The target is a cyclic nucleotide-binding domain-containing protein from Ruminococcus.

Target sequence: MKFTLTVKKKLSNVEFGAAEPCTNVSPDGSFEADSLPFARRDCNAYVRAWCEGHGLKMRTQKDWAKNMRTKALEKQVMVQNGDKPETYVFVLEG

Starting nanobody: QVQLQESGGGLVQPGGSLRLSCAASGTLSKFKILGWYRQAPGKERELVASIFNDGSTHYAESVEGRFTISRDNVKNTLYLQMNSLKPEDTAMYYCRDIVRGSWGQGTQVTVSS

Computed backbone of the complex, before any changes:
Amino acid sequence: MKFTLTVKKKLSNVEFGAAEPCTNVSPDGSFEADSLPFARRDCNAYVRAWCEGHGLKMRTQKDWAKNMRTKALEKQVMVQNGDKPETYVFVLEG
Amino acid sequence: QVQLQESGGGLVQPGGSLRLSCAASGTLSKFKILGWYRQAPGKERELVASIFNDGSTHYAESVEGRFTISRDNVKNTLYLQMNSLKPEDTAMYYCRDIVRGSWGQGTQVTVSS
């Protein structure tokens, strides 16, 4: 089964930056997994490595939850970028 | 399992340059994220630079503009070009496969007059 992982920065309670592919997965963020549960497990590692590769220290994270409007699975991650707290949302579709 | 081997460290004067290499013993043809870390005496290991699968890069603020990370997928080798070296850059330098968590053995860089 084909899945896609993207990431967007939360700018405010109502505003997000552009969604971008998680290129640590592949150039367009696509990958294959046998099922959604396996894809979700693989993405936990991709999320951690994405944060680390950008010099972002993961502070807290929410489990994958379905966005009922878009039907995508989303994972909110709060990181420390130097002295600045930032929030990213990872979006798993497929 | 992939083994990583750093080389190219040494003693250099302030303002000098060094190029570190990290050779991989296994196939890294579908690399995810590769990075260089450093650890100075009494300090924690810190990320210096990373390179993503699409060629995009990230640098620690303290080295941006002076260091350049690159990789050669044919030779399966990661590089760190270090210019305008300062005494504060003195550390053991490690390469890492960030996704799998693999580390190299390290190469010492000493910047001293």
């Amino acid at each position: 089964m084909k899945f896609t992982l993207t990431v967007k920065k939360k700018l405010s309670n109502v505003e997000f930056g552009a969604a971008e592919p998680c290129t640590n997965v592949s150039p367009d963020g696509s990958f294959e997994a046998d099922s959604l549960p396996f894809a979700r497990r693989d993405c936990n590692a991709y999320v951690r490595a994405w944060c680390e590769g950008h010099g972002l220290k993961m502070r807290t994270q929410k489990d994958w939850a379905k966005n009922m409007r878009t039907k995508a699975l989303e994972k909110q991650v709060m990181v420390q970028n130097g002295d600045k707290p930032e929030t990213y949302v990872f979006v798993l579709e497929g | 399992q992939v083994q990583l081997q750093e080389s190219g460290g040494g003693l250099v004067q302030p303002g000098g340059s060094l190029r570190l290499s990290c050779a991989a013993s296994g196939t890294l043809s579908k690399f995810k994220i590769l990075g260089w870390y450093r650890q100075a005496p009494g300090k924690e290991r810190e990320l210096v630079a990373s390179i993503f699968n699409d060629g995009s890069t990230h640098y620690a603020e303290s080295v941006e503009g002076r260091f350049t990370i690159s990789r050669d997928n044919v030779k399966n080798t990661l590089y760190l070009q270090m210019n305008s070296l300062k005494p504060e850059d003195t550390a053991m330098y490690y390469c890492r496969d960030i996704v799998r968590g693999s580390w190299g053995q390290g190469t010492q860089v000493t910047v001293s007059s």

All the structures and binding effects we discuss are computed predictions, not laboratory measurements.

We begin with F31Y, in the binder's CDR1, numbering residues sequentially along each chain. F31 has no lasting contact with the target. Within the binder, this change leaves the predicted affinity about where it is. The tyrosine finds no partner either, so its added hydroxyl apparently has nothing to offer. The starting sequence remains our working design.

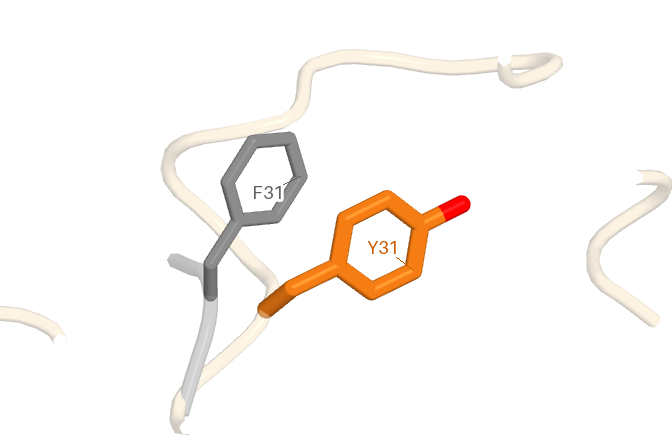
F31Y, with no target residue near enough to draw; close-ups show the old side chain in gray, the new one in orange and target residues in blue. Throughout, dashed lines are the polar contacts of just the one model drawn; the text goes by what most predictions agree on, which may be fewer bonds.

Round two is I33R, also in CDR1, where the isoleucine rests against the target's N24 and A49. Computed for I33R: much weaker binding to the target. The variant has no reliable bound pose, so we can only infer the reason. A long, charged side chain is probably a poor fit for a spot that a compact hydrophobic one occupies. We keep the isoleucine.

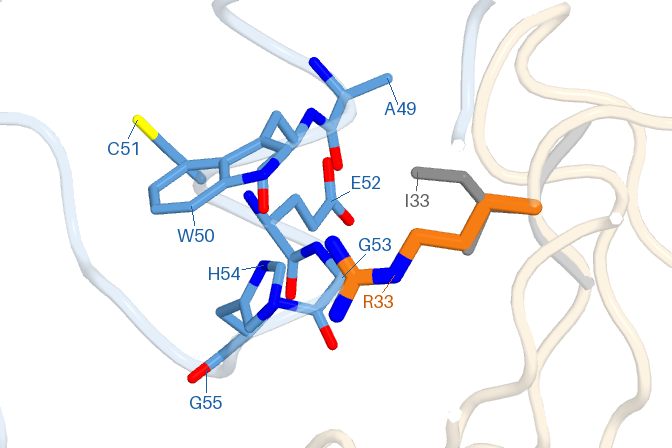
I33R laid onto the earlier design's pose, near target residues A49 through G55.

Now to CDR2 and N53Y. The binder's N53 only grazes T23, in a loop of the target. The N53Y variant is thought to leave this binder about as able to bind as before. The tyrosine does lie against the target's T23 and P27, but extra contact evidently need not bring a net gain, and we leave the mutation behind.

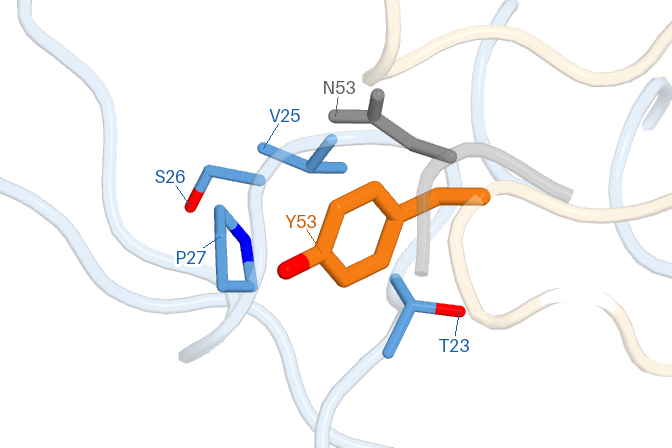
N53Y with target residues T23, V25, S26 and P27.

Next comes H58Q, further along CDR2. This histidine lies against the target's H54 and G55, at the end of a helix, and hydrogen-bonds to the H54 backbone. H58Q makes predicted binding weaker. No dependable pose emerges. Glutamine can still form hydrogen bonds, so the missing ingredient may be the flat ring. The histidine stays.

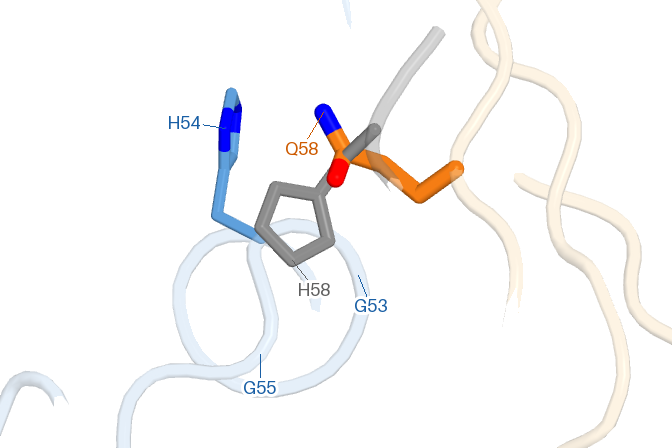
H58Q with target residues G53, H54 and G55.

Round five tries D54Q in CDR2. The binder's aspartate touches the target's T23 and forms a hydrogen bond with it. Introduce D54Q and what you get is a decline in predicted binding. The model cannot place this variant with confidence. Glutamine is longer and uncharged, and either difference could upset the fit beside T23, so the working design is unchanged.

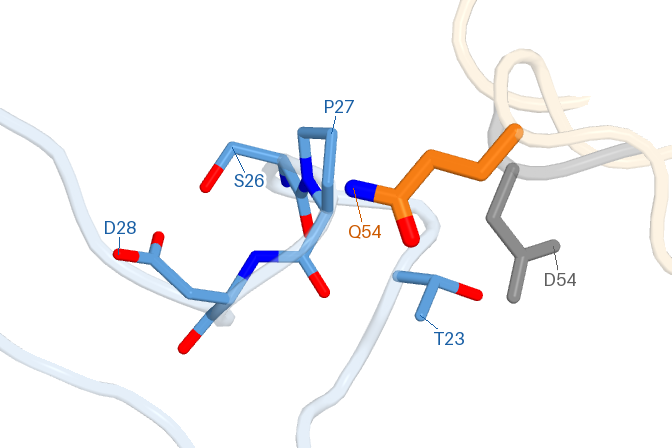
D54Q laid onto the earlier design's pose, with target residues T23, S26, P27 and D28.

We return to binder position 33 with I33L. Recall that the isoleucine sits on the target's N24 and A49. This change increases the binder's predicted affinity for the target. Leucine keeps those contacts and also reaches the target's G53. It is the same size as isoleucine and similarly hydrophobic, but it branches farther from the backbone, which plausibly lets it settle better against the helix. I33L enters the working design.

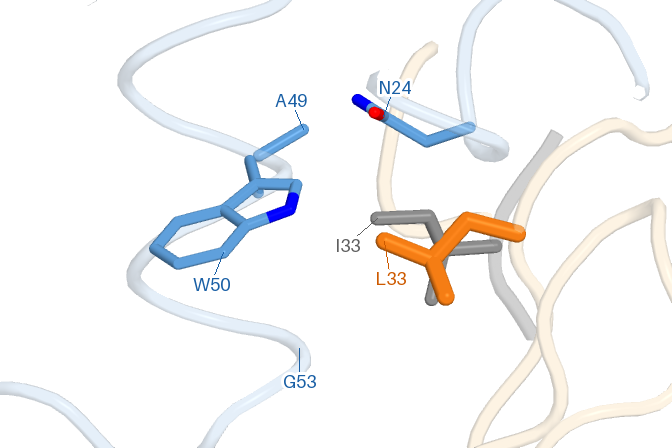
I33L with target residues N24, A49, W50 and G53.

With that leucine in place, round seven revisits F31Y. The binder's F31 still makes no consistent contact with the target. Computed for F31Y: essentially unaltered binding. The tyrosine again stays clear of the target, which suggests that the hydroxyl matters little in either background. We stay with phenylalanine.

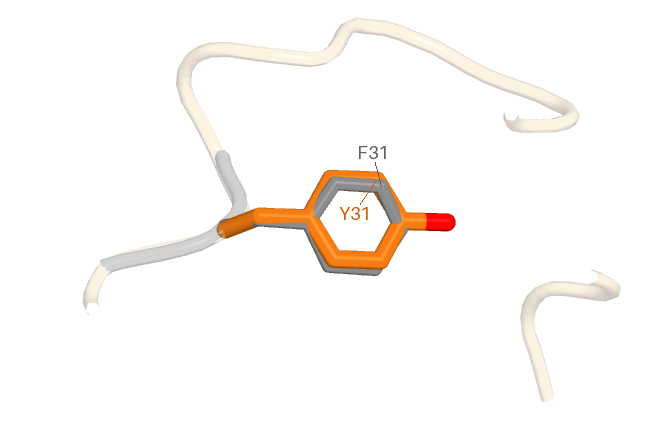
F31Y, with no target residue close enough to be drawn.

Round eight is S50H, in CDR2. This small serine sits against the target's G53 and hydrogen-bonds to its backbone. The S50H variant is thought to leave the binder far less able to bind. It yields no trustworthy pose. Glycine has no side chain, so a partner can come very close to the helix here, and a histidine ring probably needs more room than that approach allows. The serine stays.

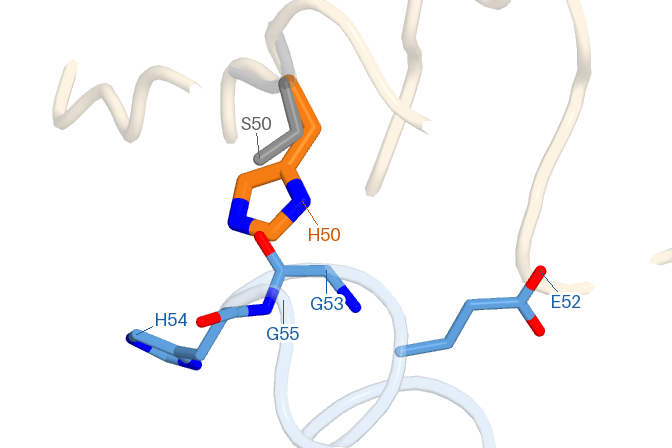
S50H laid onto the earlier design's pose, with target residues E52, G53, H54 and G55.

Now consider H58A. In the current working design, the binder's H58 leans on the target's H54 and G55, though without its earlier hydrogen bond. H58A makes predicted binding much weaker. Again we have no reliable pose to inspect. Alanine strips away the ring and most of the side chain's surface, so, taken with glutamine, it suggests that ring packing matters here. We retain histidine.

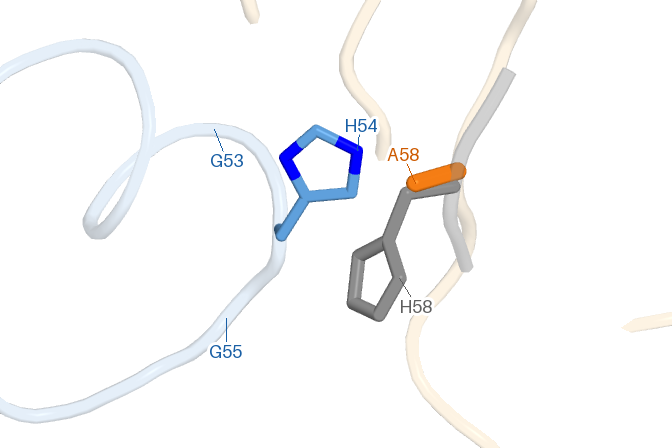
H58A with target residues G53, H54 and G55.

Back in CDR1, we try K32I. The lysine lies along the target's N24 and V25 and hydrogen-bonds to the V25 backbone. Introduce K32I and the model gives you a decline in binding. The isoleucine makes no lasting contact. Its neighbors change too: the binder's F31 now meets the target's S26 and P27, while L33 loses touch with G53. Losing the lysine's reach and hydrogen bond may shift the loop in a way that the F31 contacts cannot repay. We keep the lysine.

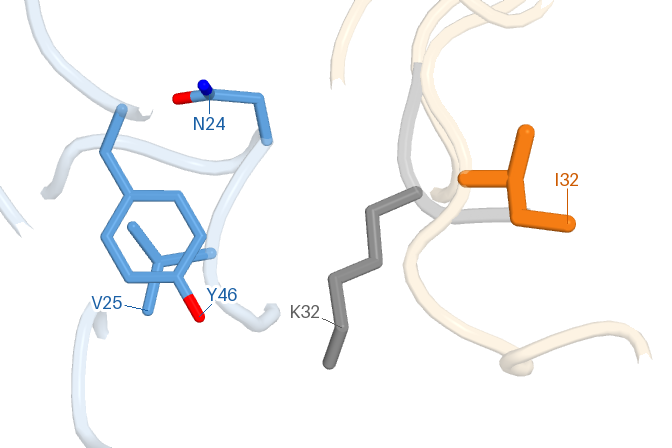
K32I with target residues N24, V25 and Y46.

Round eleven is F52A. This CDR2 phenylalanine spans two parts of the target, touching N24 in the loop and G53 and H54 on the helix. The change sharply decreases the binder's predicted affinity. No convincing bound arrangement is found. A methyl group cannot span that distance, so the mutation probably leaves a gap in the heart of the interface. The phenylalanine stays.

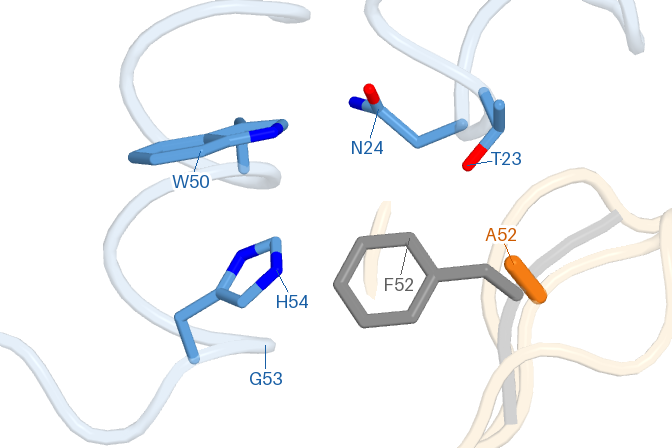
F52A laid onto the earlier design's pose, with target residues T23, N24, W50, G53 and H54.

Next is H58Y, replacing the binder histidine that rests on the target's H54 and G55. Computed for H58Y: roughly the same binding to the target. Tyrosine covers the same residues. Since glutamine and alanine both do worse, the simplest reading is that this position needs a flat aromatic ring, and either ring will serve. With nothing gained, the working design keeps histidine.

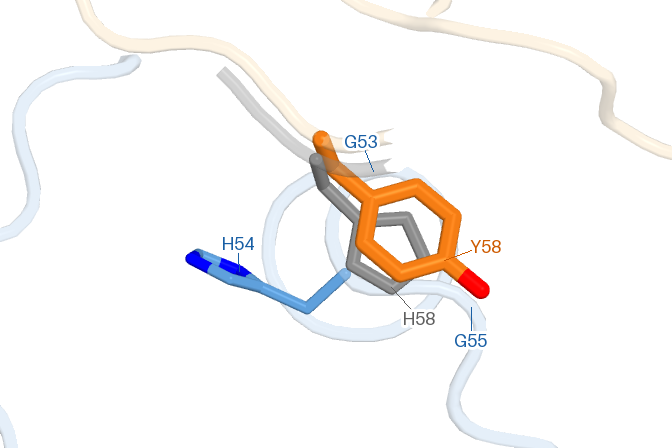
H58Y with target residues G53, H54 and G55.

Round thirteen takes up D54S. The binder's aspartate is still touching the target's T23 and hydrogen-bonding to it. The D54S variant is thought to be far less able to bind the target. Its pose is too uncertain to read. A shorter polar side chain thus fares poorly, as a longer one does. Both lack the carboxylate, so aspartate's charge or geometry may matter, either for meeting T23 or for shaping the CDR2 turn. We hold on to it.

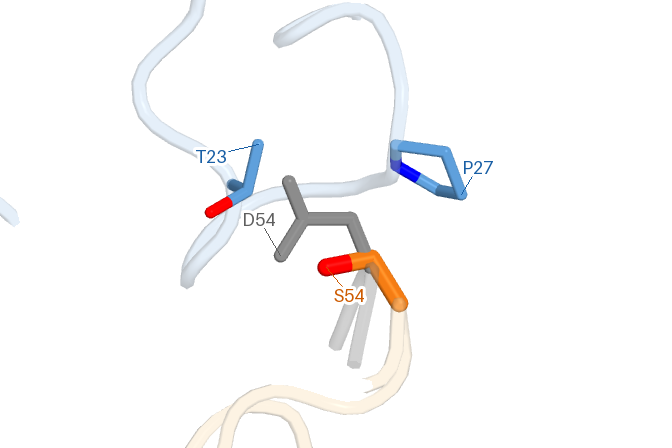
D54S laid onto the earlier design's pose, with target residues T23 and P27.

We move to CDR3 for R96K. The arginine forms a salt bridge with the target's E52, but it also sits near the like-charged R48 of the target. R96K makes predicted binding stronger. Lysine keeps the salt bridge and remains close to R48, so the contacts do not explain the gain. Its smaller charged group may simply be easier to accommodate. R96K joins I33L in the working design.

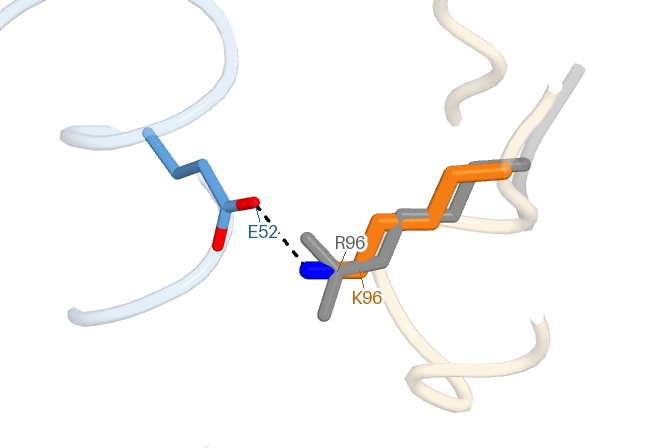
R96K with target residue E52.

Round fifteen is L33P. The binder's leucine contacts the target's N24, A49 and G53. Introduce L33P and you get a steep decline in predicted binding. Proline still touches N24 and A49 but misses G53. Over in CDR3, I98 loses a backbone hydrogen bond to the target's R48, and K96 is no longer close to that arginine. Proline's short, rigid ring may change how the whole binder seats itself, so being nonpolar seems insufficient here. Leucine stays.

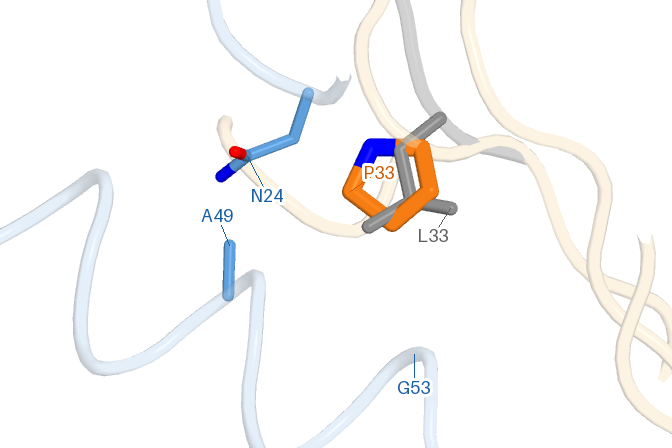
L33P with target residues N24, A49 and G53.

Now we try F52Y. The binder's phenylalanine at this stage touches the target's T23, N24, G53 and H54. This change greatly decreases the predicted affinity. The model offers no dependable pose. Only a hydroxyl is added, but in a snug site it may collide with the target or be buried without a partner. Together with alanine, this suggests a site closely matched to phenylalanine, which we keep.

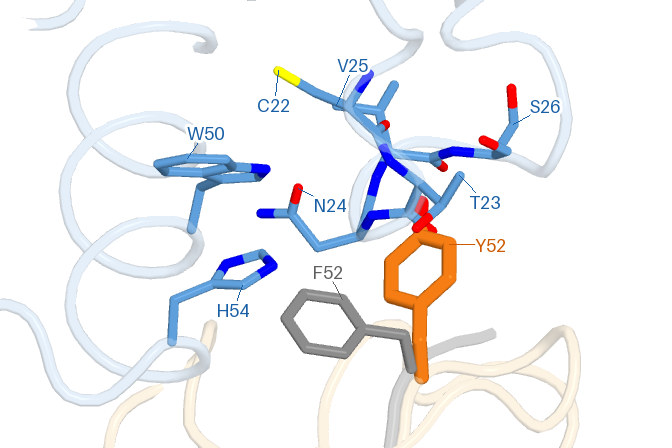
F52Y laid onto the earlier design's pose, with target residues C22 through S26, W50 and H54.

Round seventeen is N53T, in CDR2. The binder's asparagine only brushes the target's T23, S26 and P27. Computed for N53T: tighter binding to the target. Threonine nestles against those residues and hydrogen-bonds to the backbone of T23 and S26, while its own backbone also bonds with that of T23. Tyrosine adds contact here without a benefit, so the gain probably comes from a short side chain that holds its hydroxyl close to the loop's backbone. We carry N53T forward.

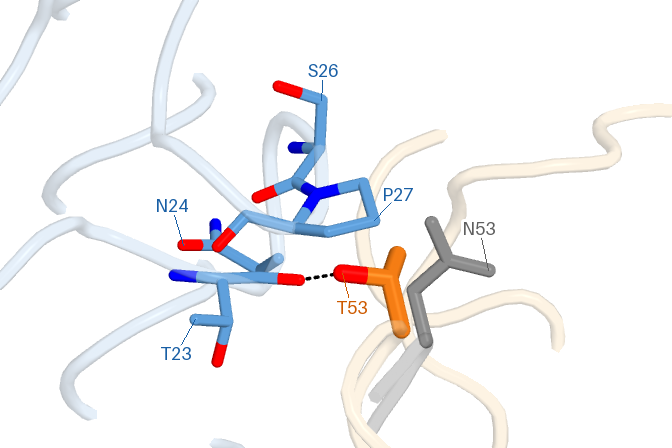
N53T with target residues T23, N24, S26 and P27.

That gives us the best design overall, combining I33L, N53T and R96K. It is predicted to bind far better than the starting nanobody, although confidence in its modelled interface is only moderate.

Final sequence: QVQLQESGGGLVQPGGSLRLSCAASGTLSKFKLLGWYRQAPGKERELVASIFTDGSTHYAESVEGRFTISRDNVKNTLYLQMNSLKPEDTAMYYCKDIVRGSWGQGTQVTVSS

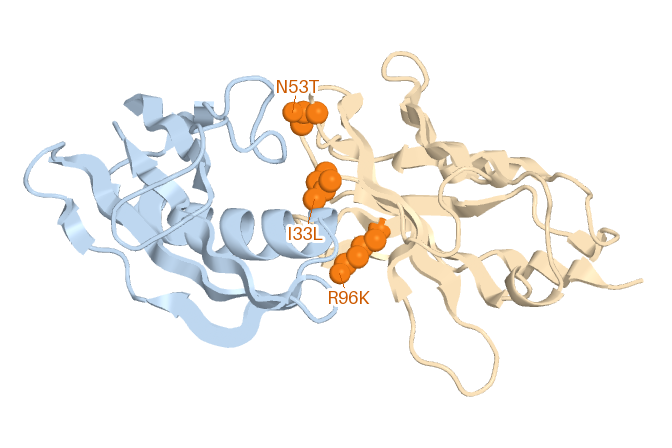
The whole final complex, with the target in pale blue, the binder in pale orange and side chains that differ from the start as orange spheres.

So what does this target want? The predictions favor a binder that holds both its T23 to P27 loop and its Y46 to H54 helix. Between them, they favor phenylalanine at binder position 52 and leucine at 33. Against the helix end, they favor a small serine at 50 and an aromatic ring, histidine or tyrosine, at 58. On the loop side, they favor threonine at 53, aspartate at 54 and lysine over isoleucine at 32, although that lysine has no steady contact in the final model.

Opposite the target's E52, lysine is preferred to arginine at binder position 96. The binder's Y37 also hydrogen-bonds to E52, its L47 touches G53, and its I98 and V99 lie along the helix with backbone hydrogen bonds to R48, but these positions remain untested. The binder's F31 ends up against the target's S26, though tyrosine there makes no predicted difference in earlier designs.

On the binder, the predictions warn against arginine or proline at 33, bulk at 50, shrinking or hydroxylating the ring at 52, giving up the aspartate at 54 and removing the ring at 58. What they reward is modest reshaping of side chains already at the interface.